Mutating a nanobody against an RNA-binding S4 domain-containing protein

Target, an RNA-binding S4 domain-containing protein from Bacillota: MEAKDKSDQLFLHRLEDLSRKAIAMNWMTYTDFLDLHQLSLAKSFLNKSGLYYQAYGGYAQAERVMLFLYPSEASTGFDYDYDDHVMYIRVQLPVIMSGKSLTHRDYLGSLMSLGIERKLIGDLLVDEQGMSLVCMATIGDFIMDQIVSIGRTKVNLKQITKADFEIMNEQNYDHIKGTVASLRLDNILKLGIGLSRQNSVHYIQMGRVFINGKETSQTSRIVKAKDIISIRGIGKIRLACIGKITKKNRIVVEIDRYQ

Starting nanobody, numbered sequentially along its chain: QVQLVESGGGLVQAGGSLRLSCTASGRTDSLDSVAWFRQAPGKERDRVSAINLENGNAWYHDSVKGRFTISRDNAKNTVYLQMNSLKPEDTAVYYCAAGEGFGGIPASLMYYWGQGTQVTVSS

Computed backbone of the complex, before any changes:
């Protein structure tokens, strides 16, 4: 019907093919990096099929993950080093330029300008001194060789360890704890971004708000734990935890705000 | 953050039974599965069983298949491991773990771990 529905159908057909191949060959198969919408579709499909699967994006709680599929007849997981499929790269800004930060969009835009497909790139962790990324191992050397600048800013690249990447991840969020009257999208945006409820409603109705990568126009849409909400041009948050109900009938929530 | 608390360990004679519980709290709604691991003295943690929290499907390591049964109570955020026909080689510290996936997932890929509960099977 619509292009997005067709794209979802094509993705599920590919996932079905990978699943059949895993069963037929008694062999692990895997996807490229998935966005949150694709991951949700894939998990729904896999849970119906009864296949075993492991999500892996190079580190714990990665947003963008690959899915590794293996036959349900296998009584053990394979002794498989999932890290063989990824590479961790540090992009370092010059010291003299450290007063000006580059954004996630700047870094991603430079990668995409090389013709690299987004599905080969995992998460980008941006900080004041640069950016650290996870990518498919097969594209890592190409990135290291071809990226010499981000926009007009000359940069240095080096391969780093998983441990180095995980240290940088621990520094990449503001954590916000507060309460909301309900888990409505407009309430979550008010707390997490600091917009008035009226401004939150305005951005939602303008089509600038996305939940797990999908445009959302319903202000009353109920946000679930781990949902990632972005406002184009403004910011990105994750509803990290839904807690207890207070004596005043408000819901305690924890929100991770991306830098 | 997810907190996992095990209970139900103890001393039992060979051929006996124990039921372990793993209760989860915190950010639990993103978890796909809960798994049990065990670690005998001087050995690495090894996979025992896992349960898919969405559909209840179970995975078992061959060494426990037919003797152990994993189950869940989603209302209590609790997973159970019923261990029957226990053998001295089942003696270990048992850990529950949680993560994003389902099956015989290696310990290195589990995000959250409990503190462990001792199971001792005497001959």
């Amino acid at each position: 019907m619509e292009a997005k529905d067709k794209s979802d159908q094509l993705f599920l057909h590919r996932l079905e093919d990978l699943s059949r191949k895993a069963i037929a060959m008694n062999w692990m198969t895997y996807t490229d990096f998935l966005d949150l919408h694709q991951l949700s579709l894939a998990k729904s499909f896999l849970n119906k099929s009864g296949l075993y699967y492991q999500a892996y994006g190079g580190y714990a709680q990665a947003e963008r993950v690959m899915l590794f599929l293996y036959p349900s007849e296998a009584s053990t997981g394979f002794d498989y080093d999932y890290d063989d499929h990824v590479m961790y790269i540090r992009v370092q800004l010059p010291v003299i330029m450290s007063g000006k930060s580059l954004t996630h969009r700047d870094y991603l835009g430079s990668l995409m300008s090389l013709g690299i497909e987004r599905k080969l790139i995992g998460d980008l962790l941006v900080d004041e001194q640069g950016m650290s990324l996870v990518c498919m191992a097969t594209i890592g050397d190409f990135i290291m060789d071809q990226i010499v600048s981000i926009g007009r800013t000359k940069v240095n690249l080096k391969q780093i360890t998983k441990a180095d990447f995980e240290i940088m991840n621990e520094q990449n969020y503001d954590h916000i704890k507060g309460t909301v009257a309900s888990l409505r999208l407009d309430n979550i945006l008010k707390l997490g971004i600091g917009l008035s409820r009226q401004n939150s409603v305005h951005y939602i109705q303008m089509g600038r708000v996305f939940i797990n990568g999908k445009e959302t126009s319903q202000t009353s849409r109920i946000v679930k734990a781990k949902d990632i909400i972005s406002i184009r041009g403004i910011g990105k948050i994750r509803l990290a935890c839904i807690g207890k109900i207070t004596k005043k009938n408000r819901i305690v929530v924890e929100i991770d705000r991306y830098q | 953050q997810v907190q996992l608390v095990e209970s139900g360990g103890g001393l039992v004679q060979a051929g006996g039974s124990l039921r372990l519980s793993c209760t989860a709290s915190g950010r639990t709604d993103s978890l796909d599965s809960v798994a049990w691991f065990r670690q005998a003295p001087g050995k690495e943690r090894d996979r025992v069983s896992a349960i898919n929290l969405e559909n209840g499907n179970a995975w078992y390591h061959d060494s426990v298949k037919g003797r152990f049964t994993i189950s869940r109570d989603n209302a209590k955020n609790t997973v159970y491991l019923q261990m029957n026909s226990l053998k001295p080689e089942d003696t270990a510290v048992y850990y529950c773990a949680a993560g994003e996936g389902f099956g015989g997932i290696p310990a290195s890929l589990m995000y959250y771990w409990g503190q462990g509960t001792q199971v001792t099977v005497s001959s």

Every structure and outcome here is a computed prediction, and none has been tested by experiment.

1. The starting nanobody is our baseline. Its CDR3 residue E100 forms a salt bridge with target K43 and backbone hydrogen bonds with target Q54 and A55. What does removing the charge with E100->Q do? Result: The modelled interaction is essentially unchanged, and the baseline stays. Q100 hydrogen-bonds to K43 and keeps the backbone bonds, so a neutral polar partner seems enough for this lysine.

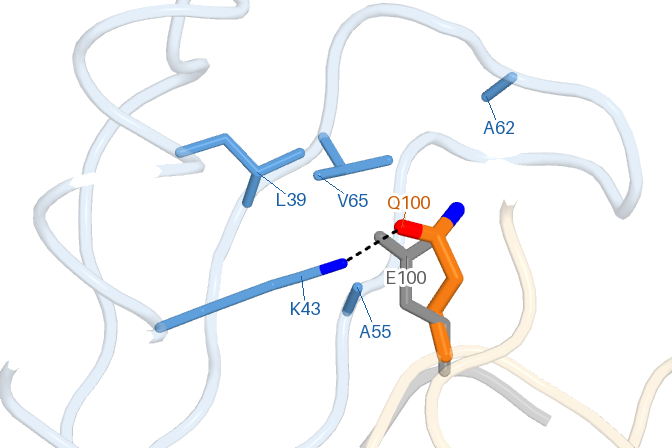
E100->Q, with the old side chain in gray, the new one in orange, and target L39, K43, A55, A62 and V65 in blue. Each close-up shows one of several predicted models, with close polar atoms joined by dashes; some don't hold up in repeat predictions, and the text doesn't count them.

2. In CDR2, N55 hydrogen-bonds to the backbone of target N47. How does N55->Y fare? Result: The modelled interaction gets weaker. Tyrosine rests against N47 without making that bond, which suggests that the small amide's polar contact is worth more here than aromatic packing.

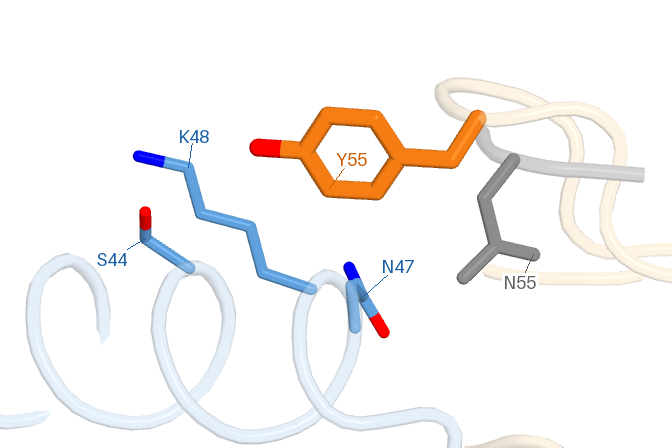
N55->Y beside target S44, N47 and K48.

3. D32 in CDR1 forms a salt bridge with target K43, while G104 in CDR3 has no consistent partner. What follows from D32->Y/G104->N? Result: The modelled interaction is far weaker, and the nanobody cannot be placed with confidence. Trading an acid for a bulky ring beside K43 is a plausible cause, but the two mutations cannot be separated.

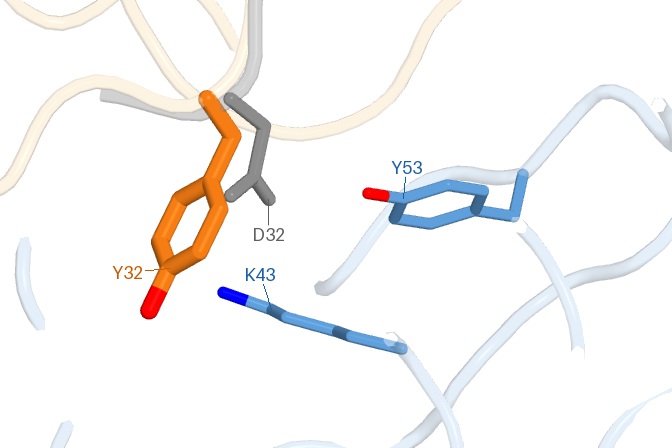
D32->Y laid onto the baseline pose, with target K43 and Y53.

4. P106 in CDR3 only grazes target F78. What happens when P106->Y offers it an aromatic neighbor? Result: The modelled interaction weakens sharply. No reliable pose emerges to explain why, though the loop may need proline's rigidity or lack room for tyrosine.

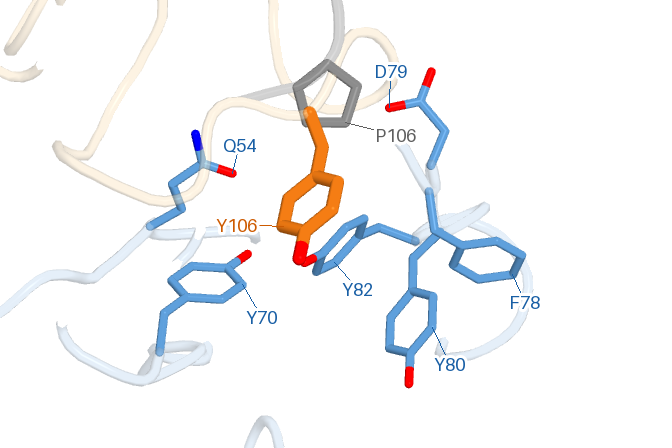
P106->Y among target residues including Y70, F78 and Y82.

5. Nearby, binder G103 makes only faint contact with target Y52. What would you expect from G103->V? Result: A much weaker modelled interaction, with the binding geometry left uncertain. A branched side chain may crowd the site or prevent a backbone shape that glycine allows.

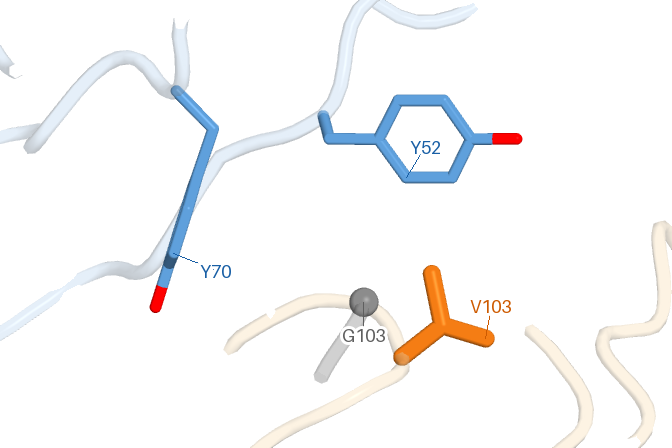
G103->V near target Y52 and Y70.

6. S30 in CDR1 lies against target K226, and binder G104 has no settled contact. What does enlarging both with S30->Y/G104->L do? Result: The modelled interaction holds about level, so neither mutation is kept. In a shifted pose, Y30 touches target Q61 and hydrogen-bonds to target R238, while L104 meets target S75 and T76. Losses may offset these gains, including the packing of binder W59 against target Y52 and of binder E100 against target K43.

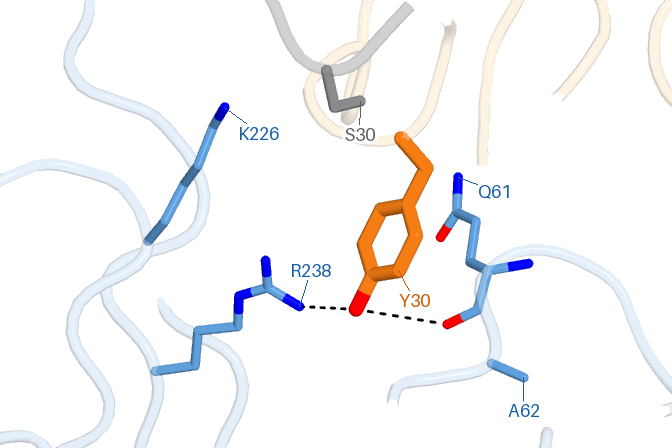
S30->Y with target Q61, A62, K226 and R238.

7. In CDR3, G101 skims the target strand from Y53 to A55, and L109 sits against target Q54, Y56 and Y82. How does G101->D/L109->F compare with the baseline? Result: The modelled interaction becomes far weaker, with no dependable pose. Aspartate might disturb the close approach to the strand, or phenylalanine might overfill leucine's place; either could be responsible.

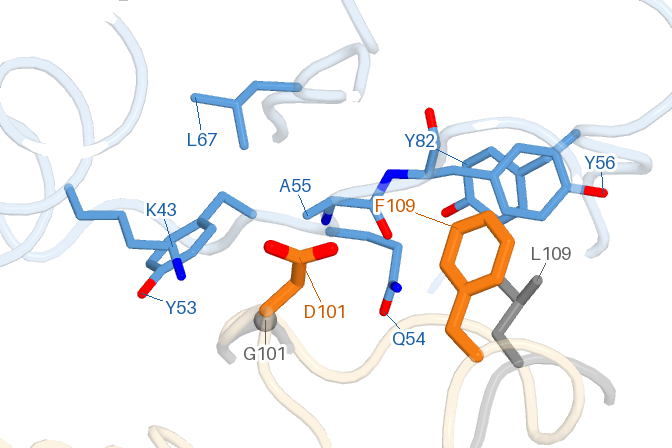
G101->D/L109->F laid onto the baseline pose, near target Y53, Q54, A55, Y56 and Y82.

8. G26 in CDR1 brushes target C241, and Y111 in CDR3 contacts target A60 and Q61. Where does G26->Y/Y111->M take us? Result: The modelled interaction gets stronger, and this design becomes the baseline. Y26 finds no lasting partner, and M111 retains Q61. The pose shifts, and binder K65 gains a salt bridge with target E73. Binder R27 escapes the like charge of target R238, though it loses its salt bridge with target D256. The benefit may come from this rearrangement, and neither mutation can be credited alone.

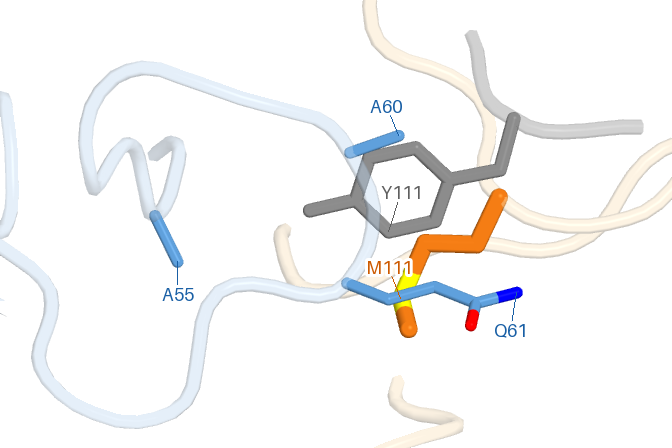
Y111->M beside target A55, A60 and Q61.

9. F102 in CDR3 leans on target Y52 and pairs backbone to backbone with target Y53. Does the larger ring of F102->W make a difference? Result: The modelled interaction is about the same, and the baseline keeps phenylalanine. As the pose shifts, W102 preserves both contacts, packs against Y53 and hydrogen-bonds to the backbone of target L51. Binder R47 trades its hydrogen bond to the backbone of target T76 for contact with target F78. Apparently either ring serves.

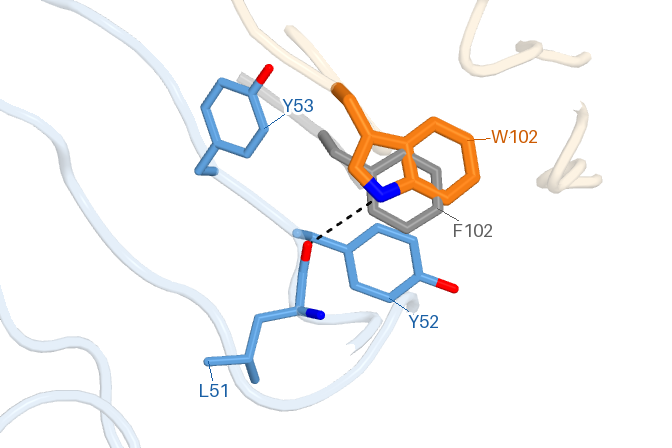
F102->W with target L51, Y52 and Y53.

10. N52 in CDR2 hydrogen-bonds to target N47. What if N52->Q lengthens that amide by one carbon? Result: The modelled interaction is much weaker. Q52 still bonds to N47, and although binder R47 loses its bond to target T76, design 9 tolerated that. The contacts do not explain the drop; perhaps the longer side chain fits only with strain.

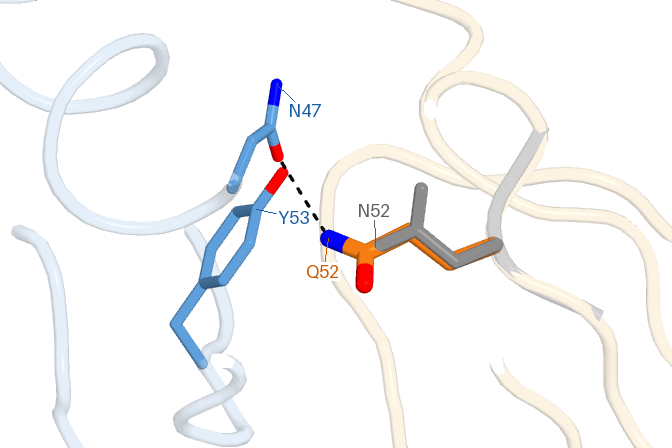
N52->Q near target N47 and Y53, with the old binder laid onto the new pose.

11. Return to binder E100, with its salt bridge to target K43 and backbone bonds to target Q54 and A55. What does the nonpolar mutation E100->L do? Result: It weakens the modelled interaction. L100 keeps only the backbone bond to Q54. Since glutamine was tolerated, the likely problem is the loss of a polar partner for K43, more than the loss of charge.

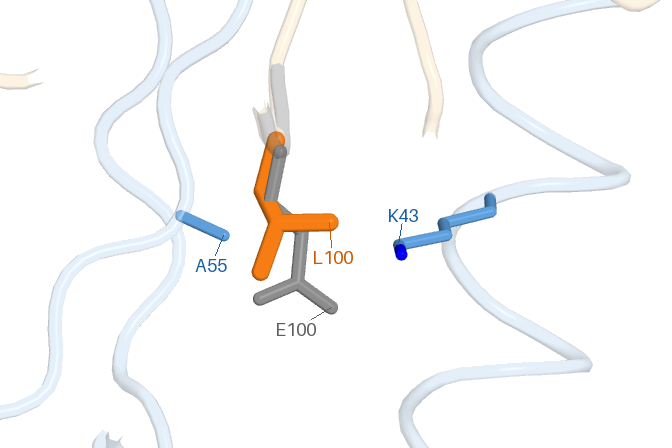
E100->L near target K43 and A55, with the old binder laid onto the new pose.

12. Binder G104 still has no regular contact with the target. What comes of restricting its backbone with G104->P? Result: The modelled interaction strengthens, and the mutation joins the baseline. P104 now sits against target Y52, although binder R47 gives up its bond to target T76. Proline probably offers the tyrosine a compact nonpolar surface, and it may also steady CDR3 in a suitable shape.

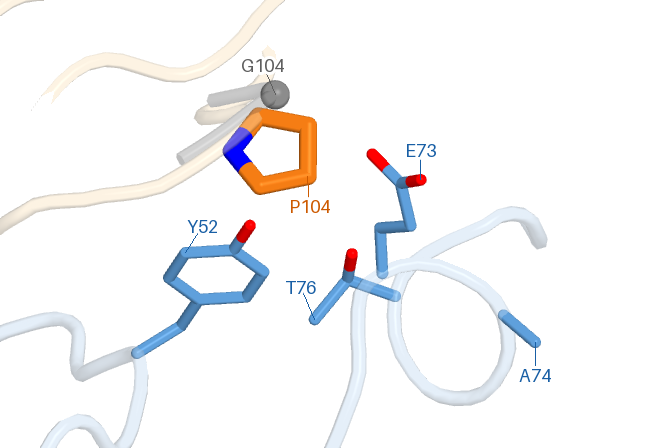
G104->P with target Y52, E73, A74 and T76.

13. E54 in CDR2 rests against target N47. How does swapping acid for aromatic with E54->Y play out? Result: There is no clear change in the modelled interaction, and the baseline stands. Y54 touches the same asparagine, so this contact appears not to depend on charge.

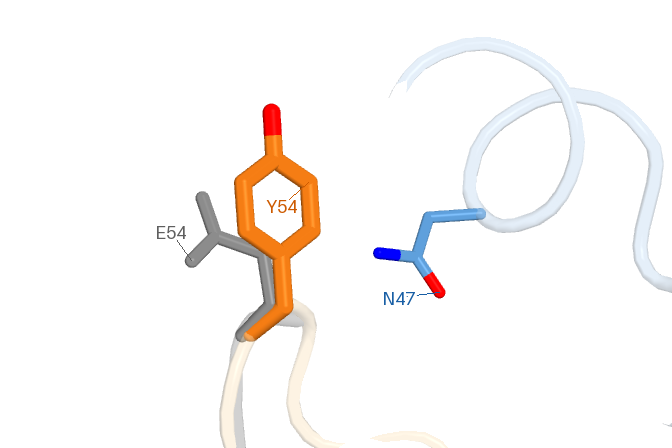
E54->Y beside target N47, with the old binder laid onto the new pose.

14. With P104 in the loop, binder E100 still engages target K43, Q54 and A55. How does E100->L behave in this setting? Result: Once again the modelled interaction gets weaker. L100 merely touches A55, without the salt bridge or backbone bonds, and binder D32 loses a hydrogen bond to target Y53. This supports the inference that the position needs a polar side chain.

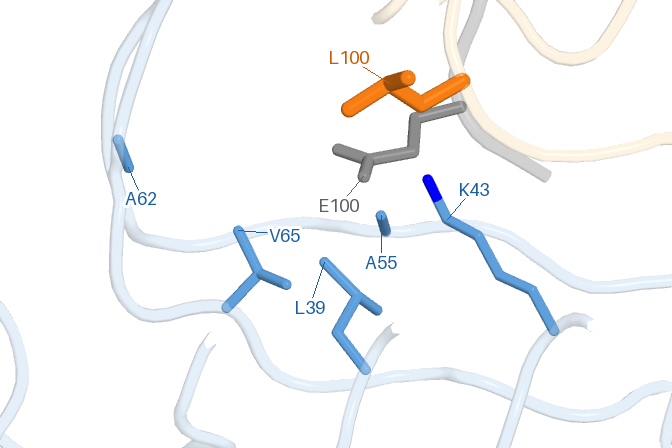
E100->L among target L39, K43, A55, A62 and V65.

15. In CDR3, G103 lightly touches target Y52, and I105 lies against target Q54. What is the effect of G103->R/I105->L? Result: The modelled interaction weakens greatly. R103 reaches target Y52, Q54 and T76 and hydrogen-bonds to target Y70 and Y82. However, L105 holds no stable contact, and binder D32 parts from target Y53. Accommodating arginine may distort the loop, though the leucine could also be at fault.

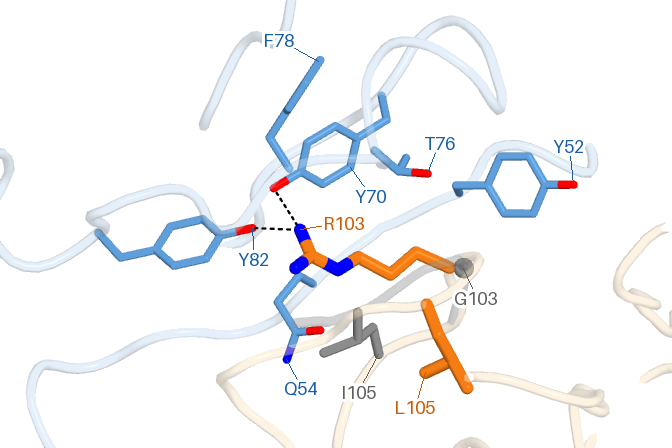
G103->R/I105->L with target Y52, Q54, Y70, T76, F78 and Y82.

16. Binder G101 just reaches target Y53 and Q54, as binder G103 does target Y52. What happens with G101->L/G103->N? Result: The modelled interaction is far weaker, and no trustworthy pose is found. Neither mutation is isolated, but alongside designs 5, 7 and 15, this suggests that the loop needs glycine's small size or flexibility here.

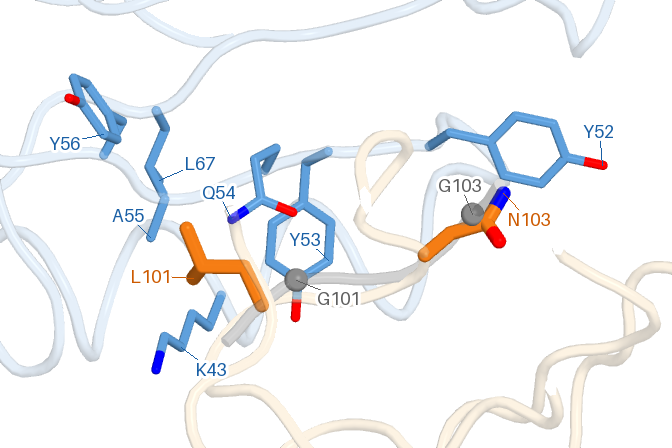
G101->L/G103->N laid onto the baseline pose, near target Y52, Y53, Q54 and A55.

17. Binder D32 forms a salt bridge with target K43 and both packs against and hydrogen-bonds to target Y53. Binder F102 contacts target Y52 and the backbone of Y53. What do you expect from D32->E/F102->Y? Result: The modelled interaction turns much weaker. Both new residues keep most of those contacts, but E32 no longer packs against Y53. Binder E54 also leaves target N47, while binder P106 gains target Y82. These modest changes do not account for so large a drop, and either mutation could be the cause.

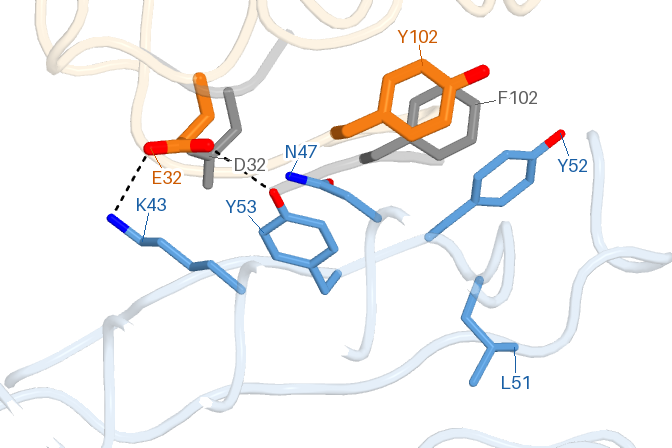
D32->E/F102->Y with target K43, N47, L51, Y52 and Y53.

The best overall is design 12, which carries G26->Y/G104->P/Y111->M. Its modelled interaction is far stronger than the starting nanobody's, and its interface is predicted with confidence.

Final sequence: QVQLVESGGGLVQAGGSLRLSCTASYRTDSLDSVAWFRQAPGKERDRVSAINLENGNAWYHDSVKGRFTISRDNAKNTVYLQMNSLKPEDTAVYYCAAGEGFGPIPASLMMYWGQGTQVTVSS

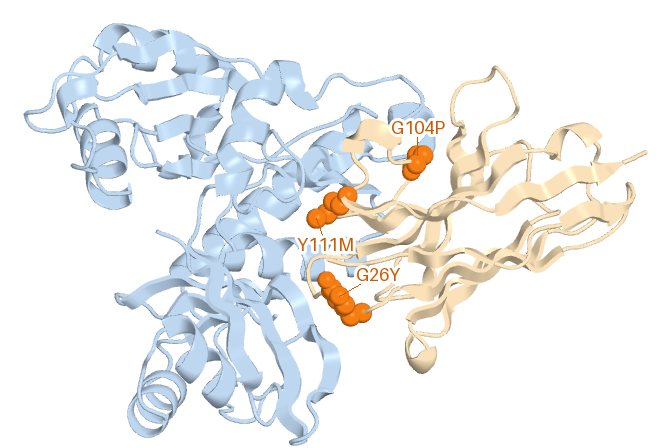
The whole final complex, with the target in pale blue, the binder in pale orange and the side chains that differ from the start as orange spheres.

So what does this target want from a binder? The predictions favor a CDR3 whose backbone pairs with the target strand from Y53 to A55. On the binder, that goes with a polar glutamate or glutamine at 100 facing target K43, and with phenylalanine or tryptophan at 102 and proline at 104 against target Y52. The aliphatic I105 and L109 together cover target Q54, Y56 and Y82, though neither was mutated alone.

Outside CDR3, the predictions favor short polar side chains: binder D32 for target K43 and Y53, and binder N52 and N55 for target N47. Binder position 54 accepts glutamate or tyrosine. Binder Y26 and M111 are favored as a pair, perhaps indirectly, since neither makes a steady contact in the final complex.

On the binder, the predictions argue against replacing G101 or G103, putting tyrosine at 55 or 106 or leucine at 100, and enlarging N52 or D32, although the evidence for G101 and D32 comes only from paired mutations. They seem to reward preserving loop shape and polar geometry more than simply adding contacts.